The target is the molybdopterin synthase sulfur carrier subunit from an Actinomycetes bacterium.

Target sequence: MPTIRIPPILRPEAGNNRQVETGGSTVREALNELVTTYPGLANRIFAGDELPQFLNVFIDGQDVRLFDGLDTAVSPGTTVILLPAVAGGAR

Starting antibody Fv, its heavy (HC) and light (LC) chains each numbered sequentially: VH: EVQLVESGGGLVQPGGSLRLSCAASGFLFNYHSIHWVRQAPGKGLEWVAKINAYGGTTYYADSVKGRFTISADTSKNTAYLQMNSLRAEDTAVYYCSRRGSGDSYLYFAYWGQGTLVTVSS VL: DIQMTQSPSSLSASVGDRVTITCRASQDISDKLAWYQQKPGKAPKLLIYSADSLQSGVPSRFSGSRSGTDFTLTISSLQPEDFATYYCQQAYNTSYYTFGQGTKVEIK

Predicted structure:
Amino acid sequence: MPTIRIPPILRPEAGNNRQVETGGSTVREALNELVTTYPGLANRIFAGDELPQFLNVFIDGQDVRLFDGLDTAVSPGTTVILLPAVAGGAR
Amino acid sequence: EVQLVESGGGLVQPGGSLRLSCAASGFLFNYHSIHWVRQAPGKGLEWVAKINAYGGTTYYADSVKGRFTISADTSKNTAYLQMNSLRAEDTAVYYCSRRGSGDSYLYFAYWGQGTLVTVSS
Amino acid sequence: DIQMTQSPSSLSASVGDRVTITCRASQDISDKLAWYQQKPGKAPKLLIYSADSLQSGVPSRFSGSRSGTDFTLTISSLQPEDFATYYCQQAYNTSYYTFGQGTKVEIK
């Protein structure tokens, strides 16, 4: 089960959990399961079929946009880190 | 250096089968989708199939759905295209490709040199 | 699926000419459009991504622009090495990519 780490700003909409275990074999599938479980996150996690400008997603310390974006593969041991974009993040 | 090397092309009769290979190096294979794009002689480019190397989620163009199967072996850093029930219109150069990184992550930045498949009686 | 229509199908130009190639998407695709160059016997090469961004190593005489669903590739001063076929591609649907039919640029 991939693990999604929830930033503090989003935790109220994720049952106050610091992290959530999900299924799926891609970042998209894992985040879809998260949003299915916690529907209040939908517009915080997705902008249409893509990530919003204000959210970064990291795997192994690297932005998934360095890989395949939302199509980046995940495994059961993968930790997916959600981080709000900060000032100076060009996007 | 990112490298993609296709192999397995050749001459095959209609209704036959052929398996193409795409050997990859110079990048973290598990984190990138591999795509097949083909080009019939004198014609334009046609996207064929996509696989996310880990987890194996696959997508196909309508023209090949049900006949072609894309797969990957992450221990060999290799993707495959199994082509069954081949038709004359499948005659093409087959390229494997990988998307770019950062700002170009949606677009095909890396290409092999292609392998020719000829389907003829 | 999303259809990409290029024009012209071919053109003849002289070294030094300004060349313009257009591509129209059948629906809104945002800025999710790439341009590729392909020379005979070679794989395609990414030139422009996100409608107007130059890929690394691409000469600055190449530029891209967007107006709604109409996209333009411009070569400001055609060089001998620019004789090739050019393809546009939508990347709005990354589970079913589509290309334009190509524009062949020939020497006059």

All structures and binding effects here are computed predictions, not measurements.

## Candidate 1

Problem: HC Y105, in CDR-H3, hydrogen-bonds to target E50 and lies against target R65 and G69. What does HC Y105->W do?

Solution: Predicted affinity falls, and no reliable pose emerges. The larger ring may fit poorly here.

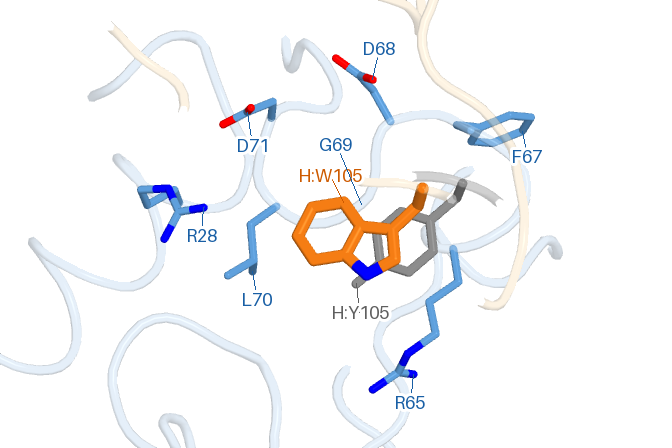
HC Y105->W near target R65 and G69, with the old side chain gray, the new one orange and target residues blue. These views use one predicted model apiece and draw its polar contacts as dashes; some don't hold up in repeat predictions, and the text doesn't count them.

## Candidate 2

Problem: Can HC Y105->K replace that tyrosine's contact with target E50?

Solution: It ranks worse, with its placement uncertain. Lysine could pair with target E50, but target R65 may repel it.

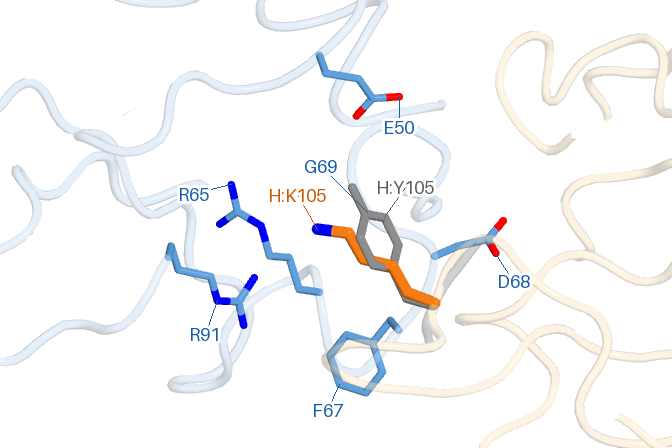
HC Y105->K, overlaid on the parent's pose, near target E50 and R65.

## Candidate 3

Problem: HC K50, in CDR-H2, forms a salt bridge with target D71. How does HC K50->H fare?

Solution: It is expected to be a weaker binder and has no dependable pose. Histidine, shorter and mostly neutral, probably cannot keep the bridge.

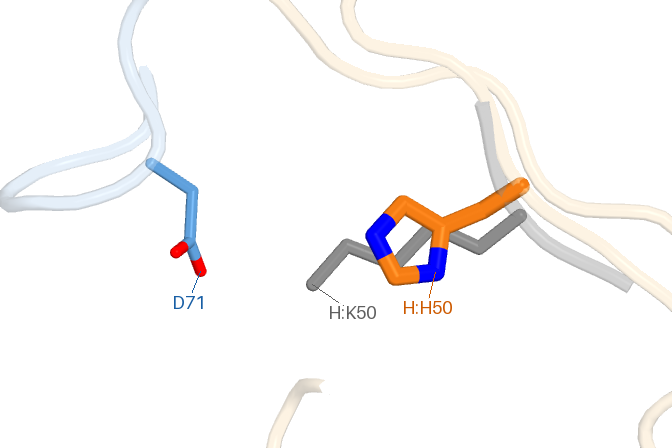
HC K50->H beside target D71.

## Candidate 4

Problem: HC L28, in CDR-H1, only grazes target F67. Does HC L28->G matter?

Solution: The candidate ranks worse and cannot be placed reliably. So faint a contact explains little; glycine may loosen the loop.

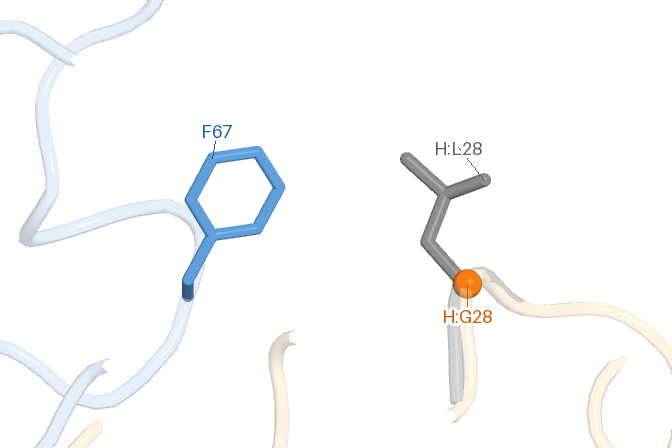
HC L28->G, overlaid on the parent's pose, near target F67.

## Candidate 5

Problem: HC S33 hydrogen-bonds to target D68, while HC S101 touches target L66 and bonds to its backbone. What follows from HC S33->I + S101->A?

Solution: It is predicted to bind worse, with no settled pose. Both hydroxyls disappear, and either edit could be responsible.

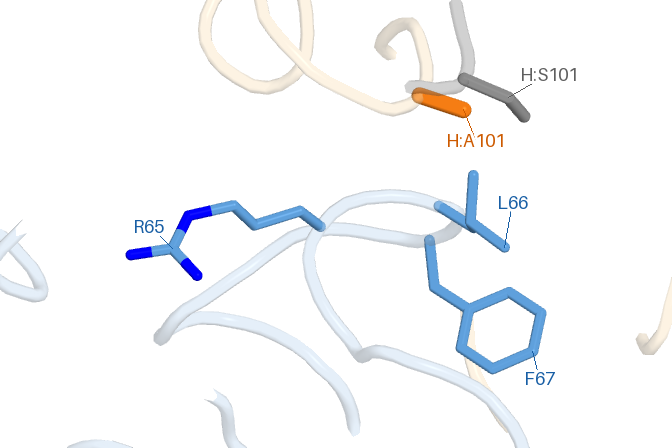
HC S101->A near target R65, L66 and F67.

## Candidate 6

Problem: HC S104 has no lasting target contact, and HC Y105 touches target E50, R65 and G69. What about HC S104->P + Y105->N?

Solution: Predicted affinity rises sharply, and this becomes the parent. HC N105 hydrogen-bonds to the backbone of target R65, while HC P104 makes no stable contact. Elsewhere, HC L28 settles against target F67 and HC K50 loses its salt bridge. Proline may stiffen the loop while asparagine anchors it, but their contributions cannot be separated.

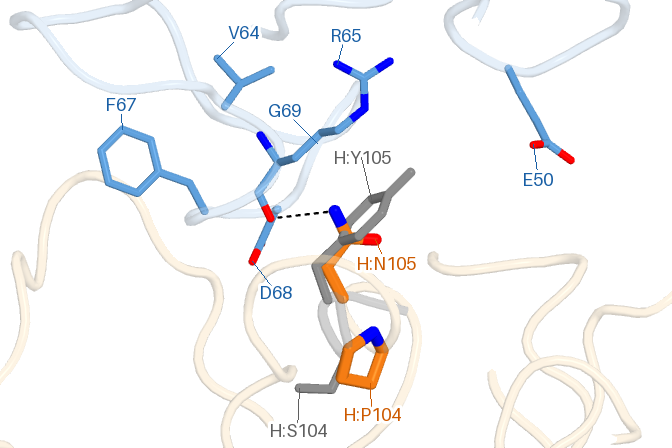
HC S104->P + Y105->N near target E50, R65 and F67.

## Candidate 7

Problem: HC Y31, in CDR-H1, rests against target I59, D60 and F67. Will HC Y31->L serve?

Solution: It ranks far worse and yields no trustworthy pose. Leucine probably cannot cover this patch as a flat ring does.

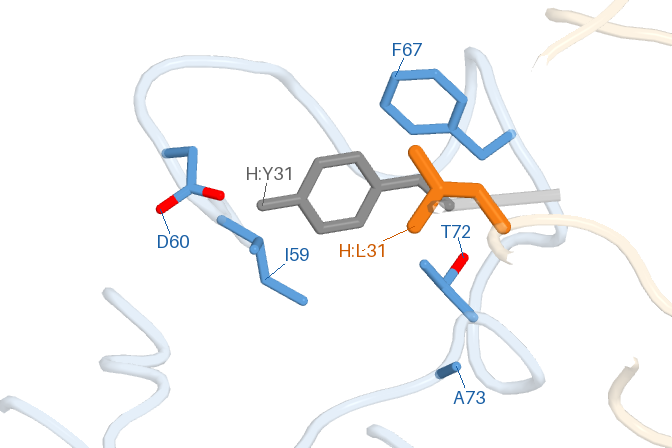
HC Y31->L near target I59, D60 and F67.

## Candidate 8

Problem: HC N105 bonds to the backbone of target R65. With HC P104 present, what does HC N105->W do?

Solution: Predicted affinity falls steeply, and the pose is unresolved. Tryptophan seems too bulky to take over asparagine's close backbone contact.

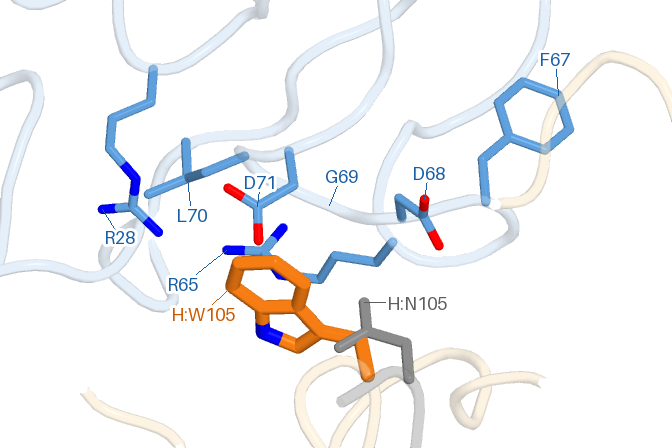
HC N105->W near target R65, F67 and D68.

## Candidate 9

Problem: HC Y31->F keeps a ring at the position facing target I59, D60 and F67. What is the effect?

Solution: It is expected to be a weaker binder, though the loss is smaller than with leucine. The same packing remains, and HC T57 regains a hydrogen bond to target S25, so contacts do not explain the drop. The hydroxyl may matter: tyrosine bonds to target D60 in the starting design, though not in this parent.

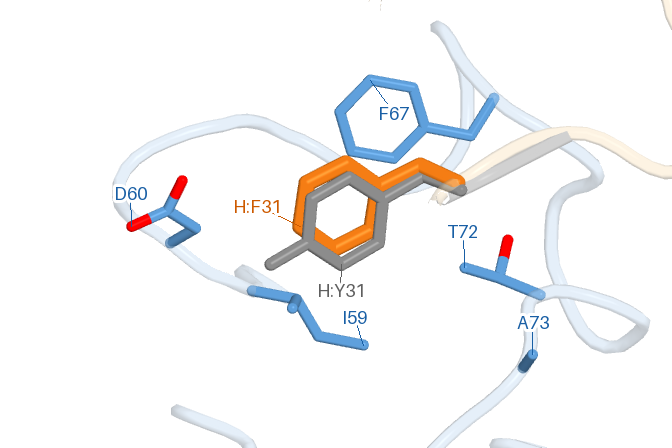
HC Y31->F near target I59, D60 and F67.

## Candidate 10

Problem: HC R99, in CDR-H3, lies against target D68, bonds to its backbone and forms a salt bridge with target D71. Is HC R99->K equivalent?

Solution: It is predicted to bind far worse. Lysine keeps the bridge but loses target D68, and a restored bridge from HC K50 does not compensate. Arginine's broad, branched tip probably engages both aspartates as lysine cannot.

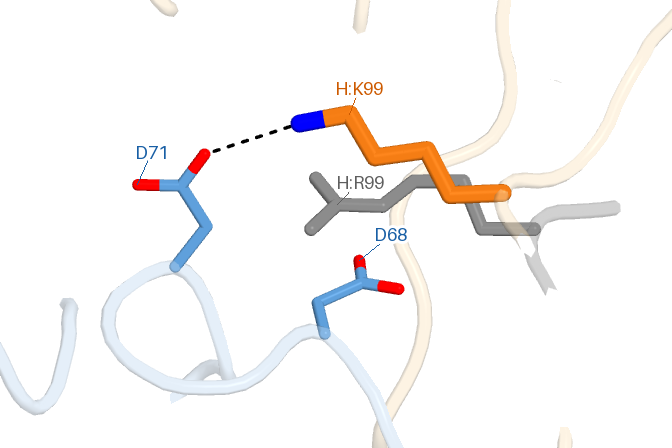
HC R99->K beside target D68 and D71.

## Candidate 11

Problem: HC Y54, in CDR-H2, touches and hydrogen-bonds to target S75. How does HC Y54->L compare?

Solution: It ranks better and becomes the parent. Leucine gives up the hydrogen bond and nestles against target A73 and V74, whose nonpolar side chains likely suit a compact, greasy partner.

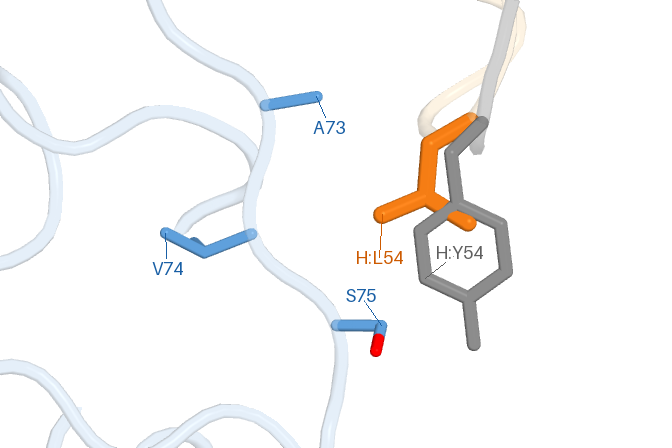
HC Y54->L near target A73, V74 and S75.

## Candidate 12

Problem: HC N105 now bonds to the backbones of target R65 and F67 and touches target D68. What does HC N105->W do in this parent?

Solution: Predicted affinity again drops steeply, with no credible pose. The leucine in CDR-H2 apparently does nothing to accommodate a large ring here.

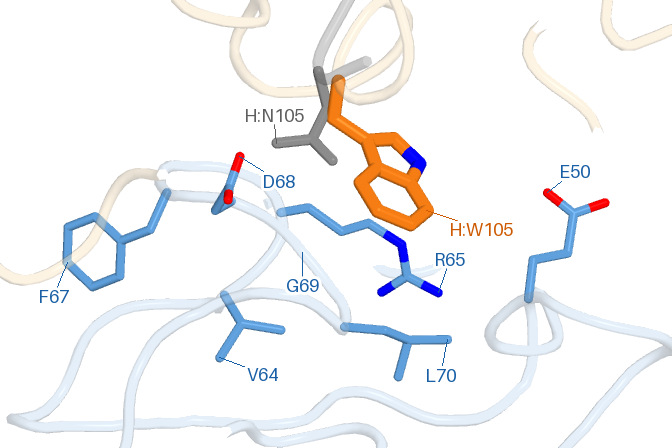
HC N105->W near target R65, F67 and D68.

## Candidate 13

Problem: HC N52, in CDR-H2, rests on target A73. What comes of HC N52->H?

Solution: It ranks worse. Histidine keeps that contact, touches target D71 and hydrogen-bonds to its backbone. These additions do not explain the decline, though the ring may strain the local fit.

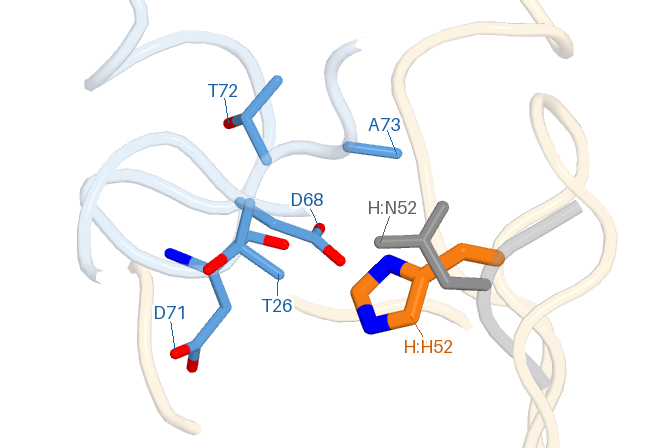
HC N52->H near target D71 and A73.

## Candidate 14

Problem: HC N52 touches target A73, while LC A91, in CDR-L3, has no persistent target contact. How does HC N52->H + LC A91->T fare?

Solution: It is expected to be a much weaker binder. Histidine makes the same contacts as before, and threonine makes no steady ones. HC D103 gains a salt bridge with target R65, but HC L54 leaves target A73. Since histidine alone costs less, threonine probably adds an indirect penalty.

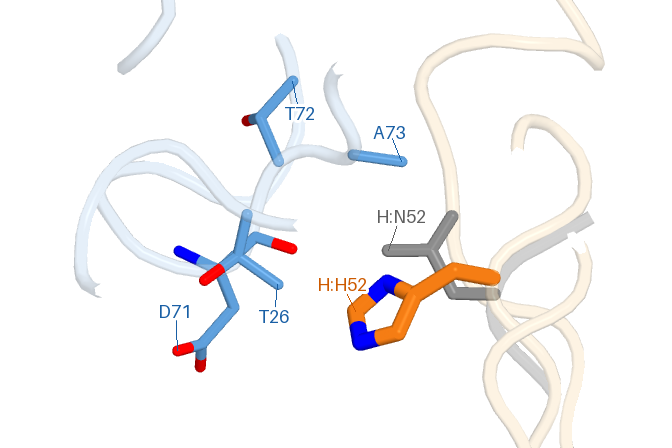
HC N52->H near target D71, T72 and A73.

## Candidate 15

Problem: HC S33, in CDR-H1, hydrogen-bonds to target D68 through both backbone and side chain. What does HC S33->E change?

Solution: It ranks far worse. The backbone bond survives, but the hydroxyl's bond is gone. Glutamate puts negative charge beside target D68 and D71, which likely repel it.

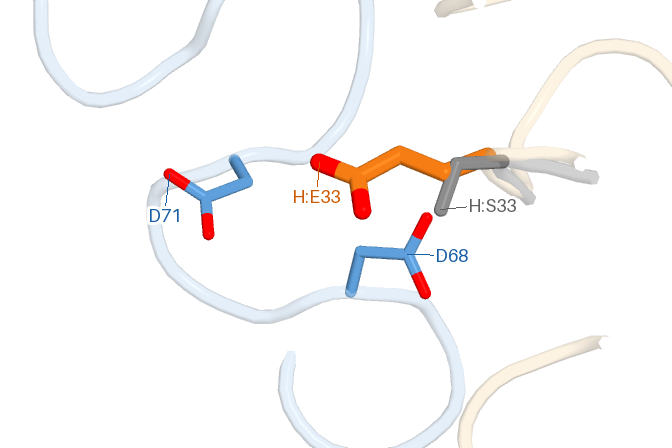
HC S33->E beside target D68 and D71.

## Candidate 16

Problem: HC Y31 now contacts target I59, D60, F67 and T72, with a hydrogen bond to D60. LC T94 bonds to target D71. What about HC Y31->T + LC T94->H?

Solution: It is predicted to bind much worse. HC T31 keeps only target F67 and adds a backbone bond to target D68, while LC H94 trades target D71 for contact with target R28. HC L28 also loses target F67. Losing the ring plausibly hurts, as with leucine, but either edit may contribute.

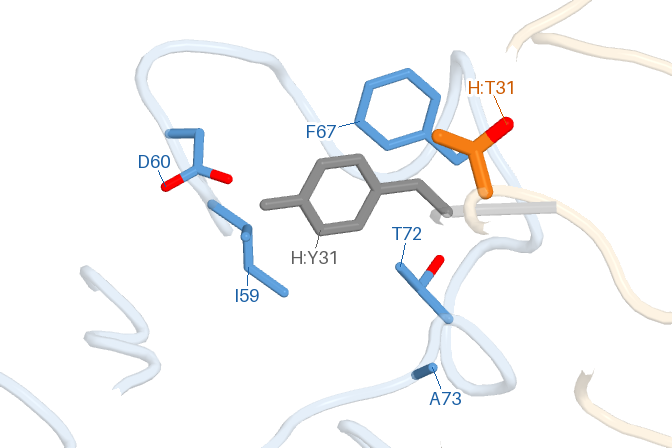
HC Y31->T near target I59, D60, F67 and T72.

## Candidate 17

Problem: HC G55, in CDR-H2, just brushes target A73. What does HC G55->N do?

Solution: Predicted affinity rises, and the edit is kept. Asparagine hydrogen-bonds to the backbones of target S25 and V74. It likely adds these links while tolerating the turn geometry that glycine allows.

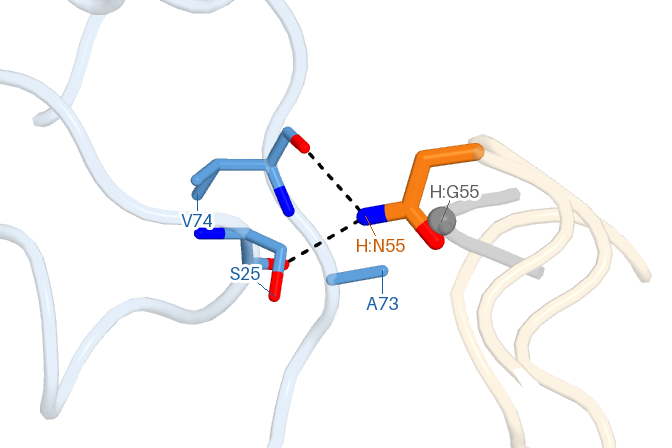
HC G55->N near target S25, A73 and V74.

## What the target wants

Candidate 17 is the best overall. It carries HC Y54->L + G55->N + S104->P + Y105->N and ranks far better than the start, with a confidently predicted interface.

Final sequence: VH: EVQLVESGGGLVQPGGSLRLSCAASGFLFNYHSIHWVRQAPGKGLEWVAKINALNGTTYYADSVKGRFTISADTSKNTAYLQMNSLRAEDTAVYYCSRRGSGDPNLYFAYWGQGTLVTVSS VL: DIQMTQSPSSLSASVGDRVTITCRASQDISDKLAWYQQKPGKAPKLLIYSADSLQSGVPSRFSGSRSGTDFTLTISSLQPEDFATYYCQQAYNTSYYTFGQGTKVEIK

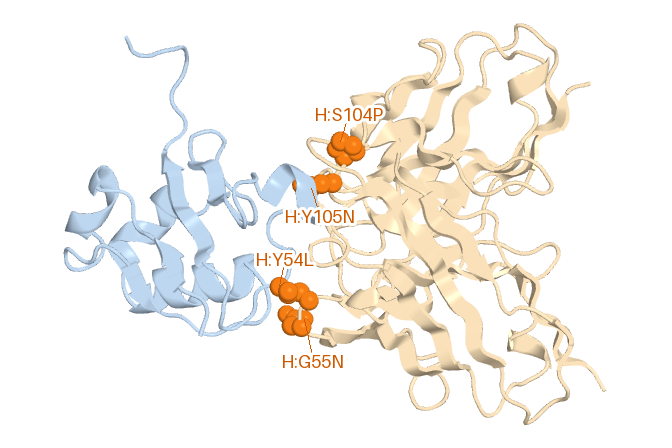
The final complex, with the target pale blue, the binder pale orange and side chains that differ from the start as orange spheres.

The predictions favor a heavy-chain grip on the short target helix from R65 to D68 and the loop after it. Target D68 and D71 call for arginine at HC 99 and the small hydroxyl of HC S33. The patch around target I59, D60 and F67 prefers tyrosine at HC 31, with HC L28 and H32 also covering F67.

Exposed target backbone suits small polar side chains: HC S101 at target L66, HC N105 (tested alongside HC P104) at target R65, and HC N55 at target S25 and V74. Target A73 and V74 favor the compact, nonpolar HC L54, with asparagine kept at HC 52. From the light chain, LC T94 bonds to target D71 and LC K32 pairs with target E50.

The predictions disfavor negative charge near target D68 and D71, tryptophan or lysine at HC 105, lysine at HC 99, histidine at HC 50 or 52, glycine at HC 28, and any loss of the ring or hydroxyl at HC 31.